Interviewer: The target is ferrous iron transport protein A from Clostridia.

Target sequence: MTVSLDSAPIGVRARVKNISDGNIGKKLMEMGIVPGTEIFVEGMAPLGDPIKISVRGYKLALRKNEAKRILAEI

Starting nanobody, numbered sequentially: QVQLQESGGGLVQAGGSLRLSCAASGRTFSLFIAGWFRQAPGKEREFVATVSSDGSSTVYADFVKGRFTLSRDNAKNMVYLQMNSLKPEDTAVYYCGALLSLSDIVDADFYSYWGQGTQVTVSS

A model of the two together, with the target as the first chain:
């Protein structure tokens, strides 16, 4: 099942399939979020923004609009 | 990993100024947003200011209102908080925090790395 990351459940592991083109997508890839990367969704604020994830043992926070750029397989 | 060390705290009279510094280790610090938070005795850590990874955007807590200026120098892995017009209610331990993010995040619960803090005491 493929979802944008902002719609992924808390506590799920997801594998990146695609990242939208553009400046935000380029910056996400510079941070190590590329196709094939495994992401763990750690939590989110009550309105779903921001979202806390971990990738290869490091953590980062994404705004909802940034997470929408990440298409992942769960 | 990122390690952070605050400096520049001290005792100052009301109306005075201090400049806090946060020295970061790690070659990837330029990817992190950095923030200053403060904690008075018996209170929770509260947001003061945060700066984007490239230094282009800053967000300040409402109580700051032009008194503090946050900046960063990625070449030196430094973040600075210039604090002017200090008031007794600014008395706290000031902490530098870092978080990997593309956007400003003001919630301390999201920050991944913290310094040990520097005491700021403002006498009346």
């Amino acid at each position: 099942m493929t979802v944008s990351l902002d719609s992924a459940p808390i506590g799920v592991r997801a594998r990146v399939k695609n990242i939208s083109d553009g400046n935000i997508g380029k910056k996400l890839m510079e941070m190590g979020i590329v196709p094939g990367t495994e992401i763990f969704v750690e939590g989110m604020a009550p309105l779903g923004d921001p979202i806390k994830i971990s990738v290869r043992g490091y953590k980062l926070a994404l705004r909802k609009n940034e997470a929408k750029r990440i298409l992942a397989e769960i | 990993q990122v390690q952070l060390q605050e400096s520049g705290g001290g005792l100052v009279q009301a109306g005075g100024s201090l400049r806090l510094s946060c020295a970061a280790s790690g070659r990837t610090f330029s990817l992190f947003i950095a923030g200053w938070f403060r904690q008075a005795p018996g209170k929770e850590r509260e947001f003061v200011a945060t700066v984007s990874s490239d230094g282009s955007s800053t967000v300040y807590a409402d109580f700051v209102k032009g008194r503090f200026t946050l900046s960063r120098d990625n070449a030196k892995n430094m973040v600075y908080l210039q604090m002017n017009s200090l008031k007794p209610e600014d008395t706290a331990v000031y902490y530098c925090g870092a978080l990997l993010s593309l956007s400003d995040i003001v919630d301390a619960d999201f920050y991944s790395y913290w310094g040990q803090g520097t005491q700021v005491t403002v006498s009346s």

Designer: All structures and binding changes here are computational predictions, not measurements.

Interviewer: Does the L102R mutant bind more tightly than the starting nanobody?

Designer: No, predicted binding is weaker. L102, in the binder's CDR3, rests against the target's helical residues K27, L28, M31 and E66. With arginine, no reliable binding arrangement emerges. A positive charge probably suits this partly greasy patch beside a lysine poorly.

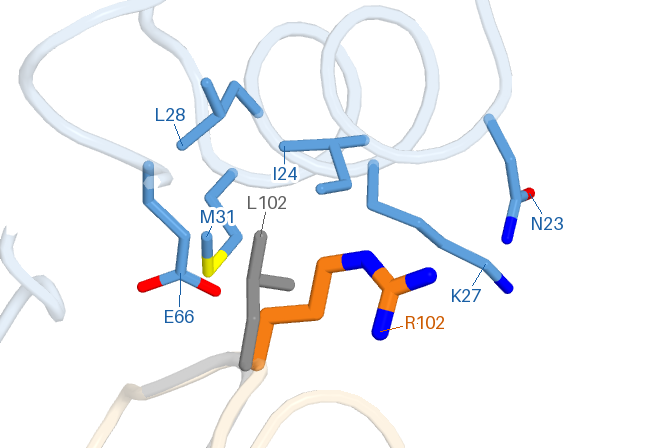
L102R, with the old side chain gray, the new one orange, and target residues including K27, L28, M31 and E66 blue. Dashes in these pictures mark polar contacts in a single prediction; a bond that most other predictions lack is treated as absent in the text.

Interviewer: Would S101T/I105M make the binder better?

Designer: Probably not; it looks far worse. In CDR3, S101 hydrogen-bonds to the backbone of target A61, and I105 lies against target P50 and A61. The mutant cannot be placed with confidence. Either threonine's extra methyl or methionine's length could crowd this spot.

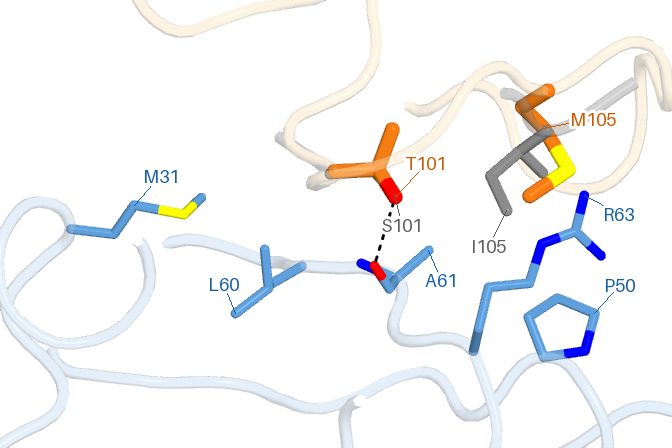
S101T/I105M beside target P50, L60, A61 and R63.

Interviewer: How does S101A/L102F compare with the baseline?

Designer: It probably outperforms it, and becomes the new baseline. A101 gives up the serine's hydrogen bond but still touches target A61. F102 keeps the leucine's partners and adds target I24, L60 and L62. The ring plausibly fills a hydrophobic hollow better, though the two mutations share the credit.

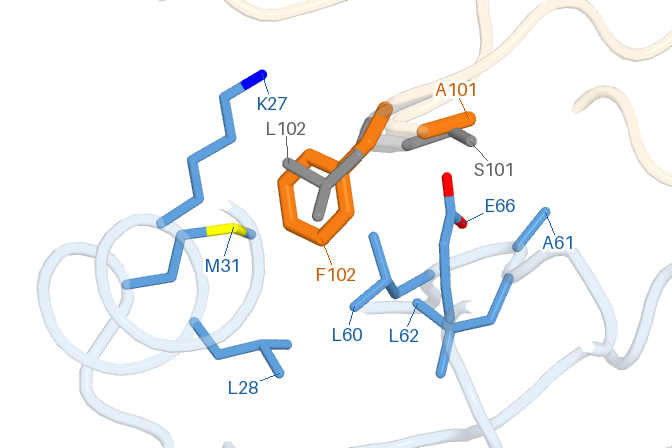
S101A/L102F among target K27, L28, M31, L60, A61, L62 and E66.

Interviewer: Does S103I/D104K tighten binding?

Designer: No, the prediction is much weaker binding, with no trustworthy placement. In the baseline's CDR3, S103 touches target R63 and hydrogen-bonds to E66, while D104 forms a salt bridge with R63. Isoleucine lacks the hydroxyl and lysine would repel the arginine, so either could be responsible.

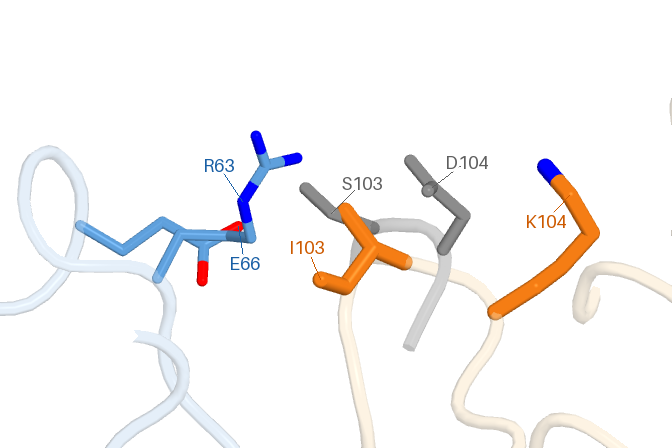
S103I/D104K near target R63 and E66.

Interviewer: Would A101I be an improvement?

Designer: Probably not; it looks far worse. The binder's alanine sits against A61 on a target strand, and with isoleucine the docking becomes uncertain. I infer there is little room for a branched side chain.

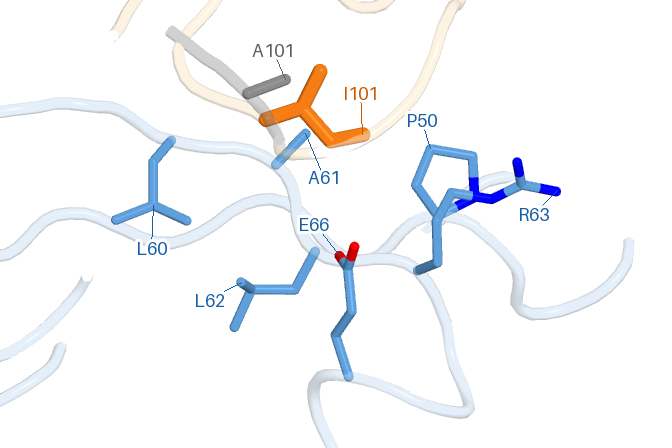
A101I with target P50, L60, A61, L62, R63 and E66.

Interviewer: How does L100H/Y111W fare?

Designer: It probably underperforms the baseline. L100 in CDR3 contacts target M31, Y58 and L60, and makes a backbone-to-backbone hydrogen bond with A61. Histidine keeps all but L60. Nearby, Y111 only grazes target K52, and tryptophan finds no lasting partner. Binder I105 gains target R63, but a more polar residue at 100 may cost more than that returns.

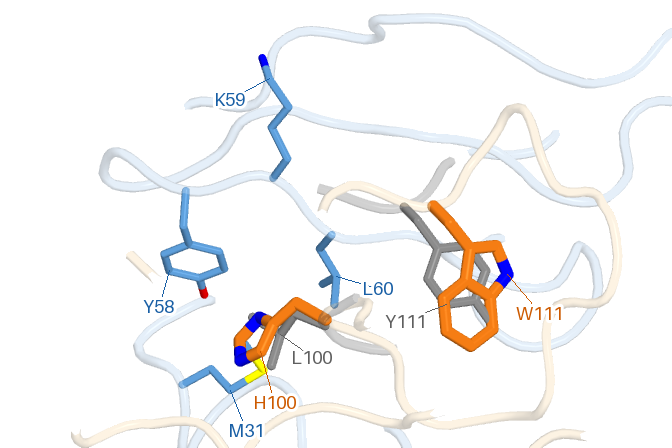
L100H/Y111W with target M31, Y58, K59 and L60.

Interviewer: Does the L100D mutant bind more tightly?

Designer: No, it is expected to bind far more weakly. The leucine's contacts give way to an unresolved interface. Burying a carboxylate among target M31, Y58 and L60 would strip away its water with no positive partner to compensate.

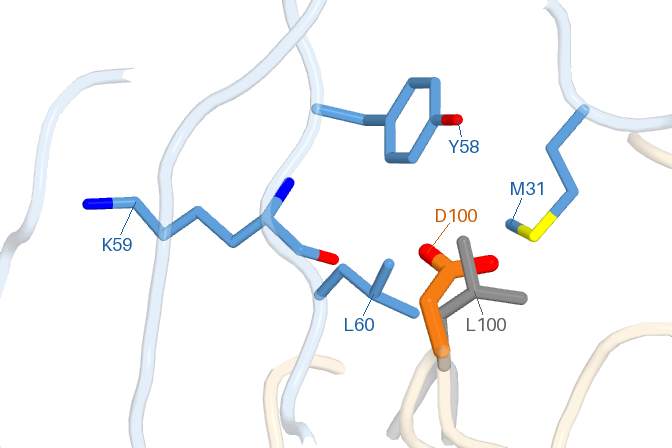
L100D beside target M31, Y58, K59 and L60.

Interviewer: Would D109Y help?

Designer: Probably, yes, and it joins the baseline. D109 in CDR3 only hydrogen-bonds to target K52 through its backbone. Tyrosine keeps that bond and also lies against G43 and K52, where an exposed glycine and the lysine's long carbon chain plausibly suit a flat ring. Binder F110 gains target A61, while L99 loses it and D104 loses its salt bridge to R63.

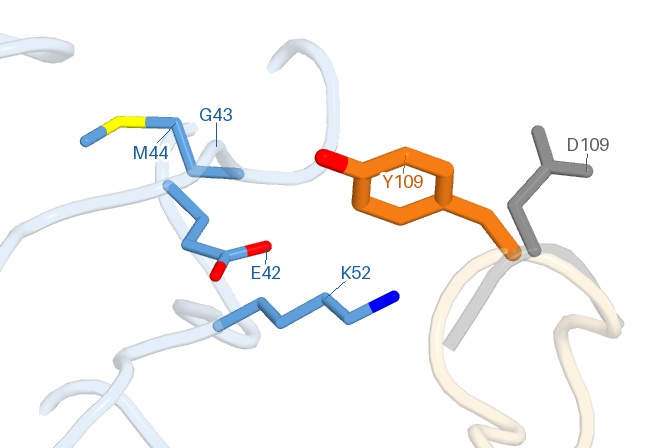
D109Y with target E42, G43, M44 and K52.

Interviewer: What is the effect of L100W/S112Q?

Designer: It probably matches the baseline, which stays. W100 keeps the leucine's contacts and adds target L28 and I33. S112 in CDR3 touches target K59; glutamine also reaches Y58 and hydrogen-bonds to the backbones of G57 and K59. Binder L31, F32 and L99 gain contacts too, but A101 loses target A61 and F102 loses target M31. The gains may be offset by displacing those neighbours.

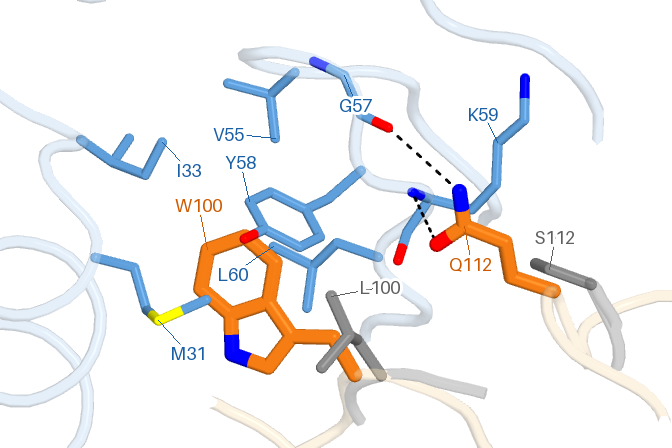
L100W/S112Q with target M31, I33, G57, Y58, K59 and L60.

Interviewer: Does A101Q strengthen binding?

Designer: No, modelled binding is much weaker. Replacing the alanine beside target A61 leaves no convincing complex. Glutamine is polar and isoleucine is greasy, yet both fare badly, which points to size as the likely problem.

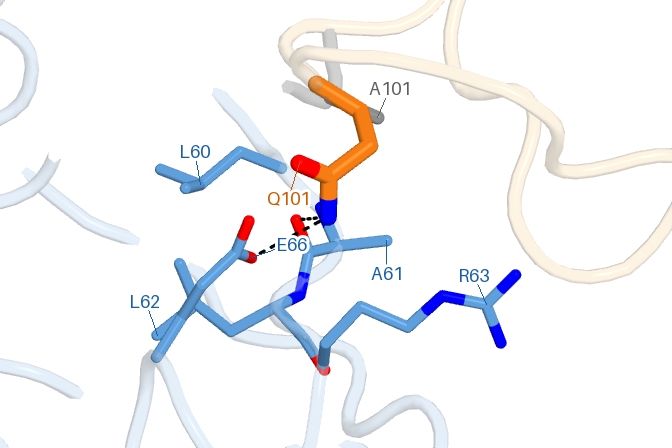
A101Q beside target L60, A61, L62, R63 and E66.

Interviewer: Would I33R/S112D make the binder better?

Designer: Probably, yes, so both mutations carry forward. D112 keeps the serine's contact with target K59 and adds a salt bridge to K52, while A101 slips from target A61. An acid suits this pair of lysines. Binder position 33, in CDR1, has no stable target contact before or after, but an indirect contribution remains possible.

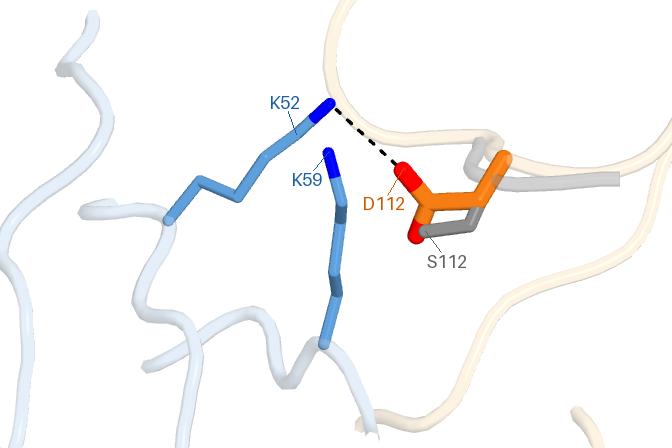
S112D with target K52 and K59.

Interviewer: How does L100I/F110N measure up?

Designer: It probably underperforms the baseline. I100 retains the leucine's interactions and picks up target M31. F110 in CDR3 spans target M44, A45, P50, I51, K52 and A61, whereas asparagine manages only P50 and a backbone hydrogen bond to K52. Binder I105 and Y109 also lose contacts, though R27 and F102 gain some. Losing the broad ring is the likelier cause, but it is not isolated.

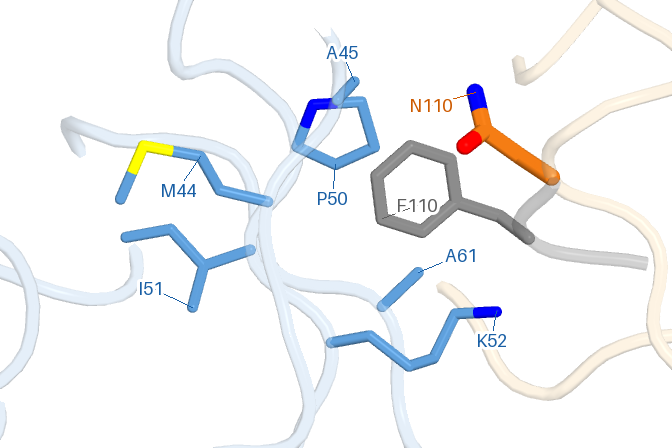
F110N among target M44, A45, P50, I51, K52 and A61.

Interviewer: Does D104E give tighter binding?

Designer: No, computed binding is essentially unchanged, so the aspartate stays. D104 hydrogen-bonds through its backbone to R63 on a target loop, and glutamate only brushes that arginine. The charge is preserved, and the exact contact seems to matter little.

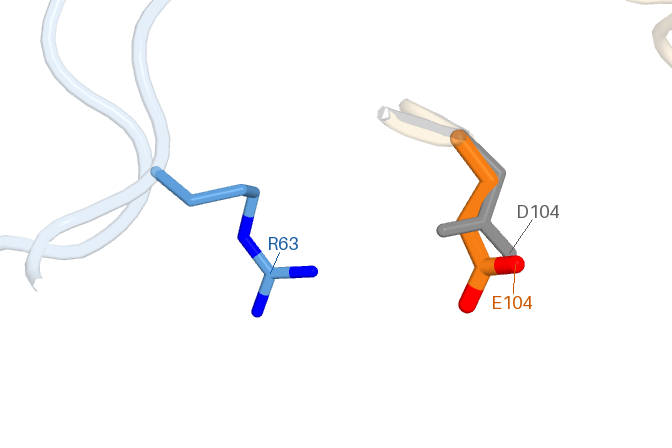
D104E next to target R63.

Interviewer: Would F102L/I105V improve things?

Designer: Probably not; it looks far worse. Leucine at 102 keeps target K27, L28, M31 and E66 but no longer reaches L62. Valine at 105 scarcely meets target P50 and A61, which isoleucine contacts properly. Both mutations shrink hydrophobic side chains, probably leaving gaps.

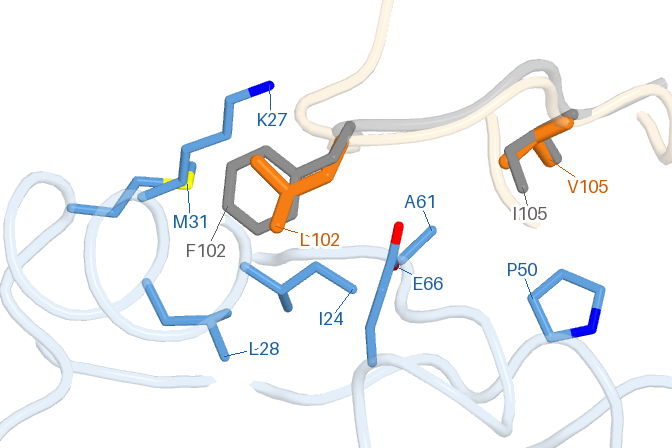
F102L/I105V with target K27, L28, M31, P50, A61 and E66.

Interviewer: How does L100D/Y109D compare?

Designer: It probably falls far below the baseline, and the model settles on no dependable arrangement. The pair removes the leucine against target Y58 and L60 and the ring against G43 and K52. L100D was already very damaging alone, and undoing the tyrosine presumably adds to that.

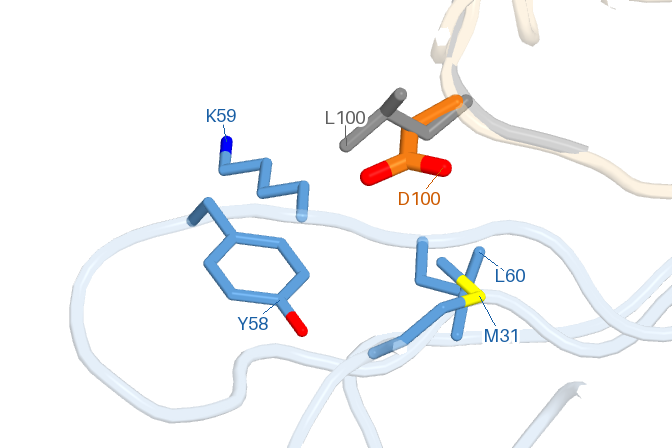
L100D with target M31, Y58, K59 and L60.

Interviewer: Does the F102A/D112V mutant bind more tightly?

Designer: No, predicted binding is far weaker. A102 keeps target K27 and M31 but loses L28, L62 and E66. V112 still touches target K59 but cannot form the salt bridge to K52. A101 regains target A61, which seems small compensation for an emptied hollow and a lost charge pair.

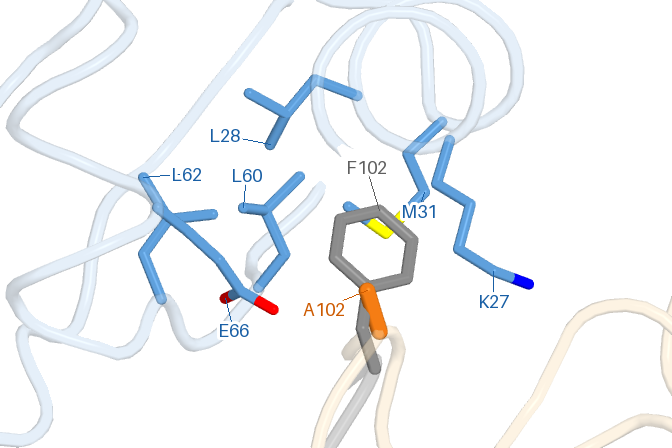
F102A among target K27, L28, M31, L60, L62 and E66.

Interviewer: Which design is best overall?

Designer: The one carrying I33R/S101A/L102F/D109Y/S112D. It is predicted to bind far better than the start, with a confidently modelled interface.

Final sequence: QVQLQESGGGLVQAGGSLRLSCAASGRTFSLFRAGWFRQAPGKEREFVATVSSDGSSTVYADFVKGRFTLSRDNAKNMVYLQMNSLKPEDTAVYYCGALLAFSDIVDAYFYDYWGQGTQVTVSS

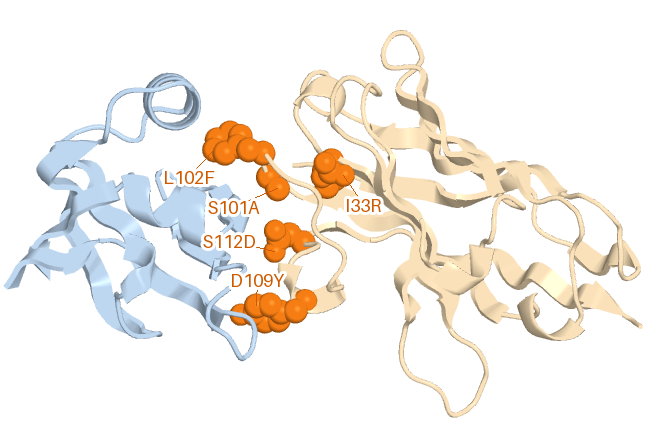
The whole final complex, with the target pale blue, the binder pale orange and side chains that differ from the start as orange spheres.

Interviewer: What does this target want from a binder?

Designer: The predictions favor a CDR3 that covers its hydrophobic patches and complements the charges around them. Binder position 100 needs a hydrophobic side chain against target Y58 and L60, with its backbone bonded to A61. Position 101 should stay as small as alanine or serine. Phenylalanine at 102 suits the hollow around target L28, M31 and L62, and isoleucine at 105 covers P50 and A61. Aromatic rings at 109 and 110 cover the surface around target G43, P50 and K52.

On the polar side, the predictions favor serine at 103 for target E66, either acid at 104 near R63, and aspartate at 112 for K52. Several of these preferences rest on paired mutations, so they are less certain individually. Avoid bulk at 101, an acid at 100, arginine at 102, and probably a positive charge at 104 or smaller side chains at 102, 105 and 110.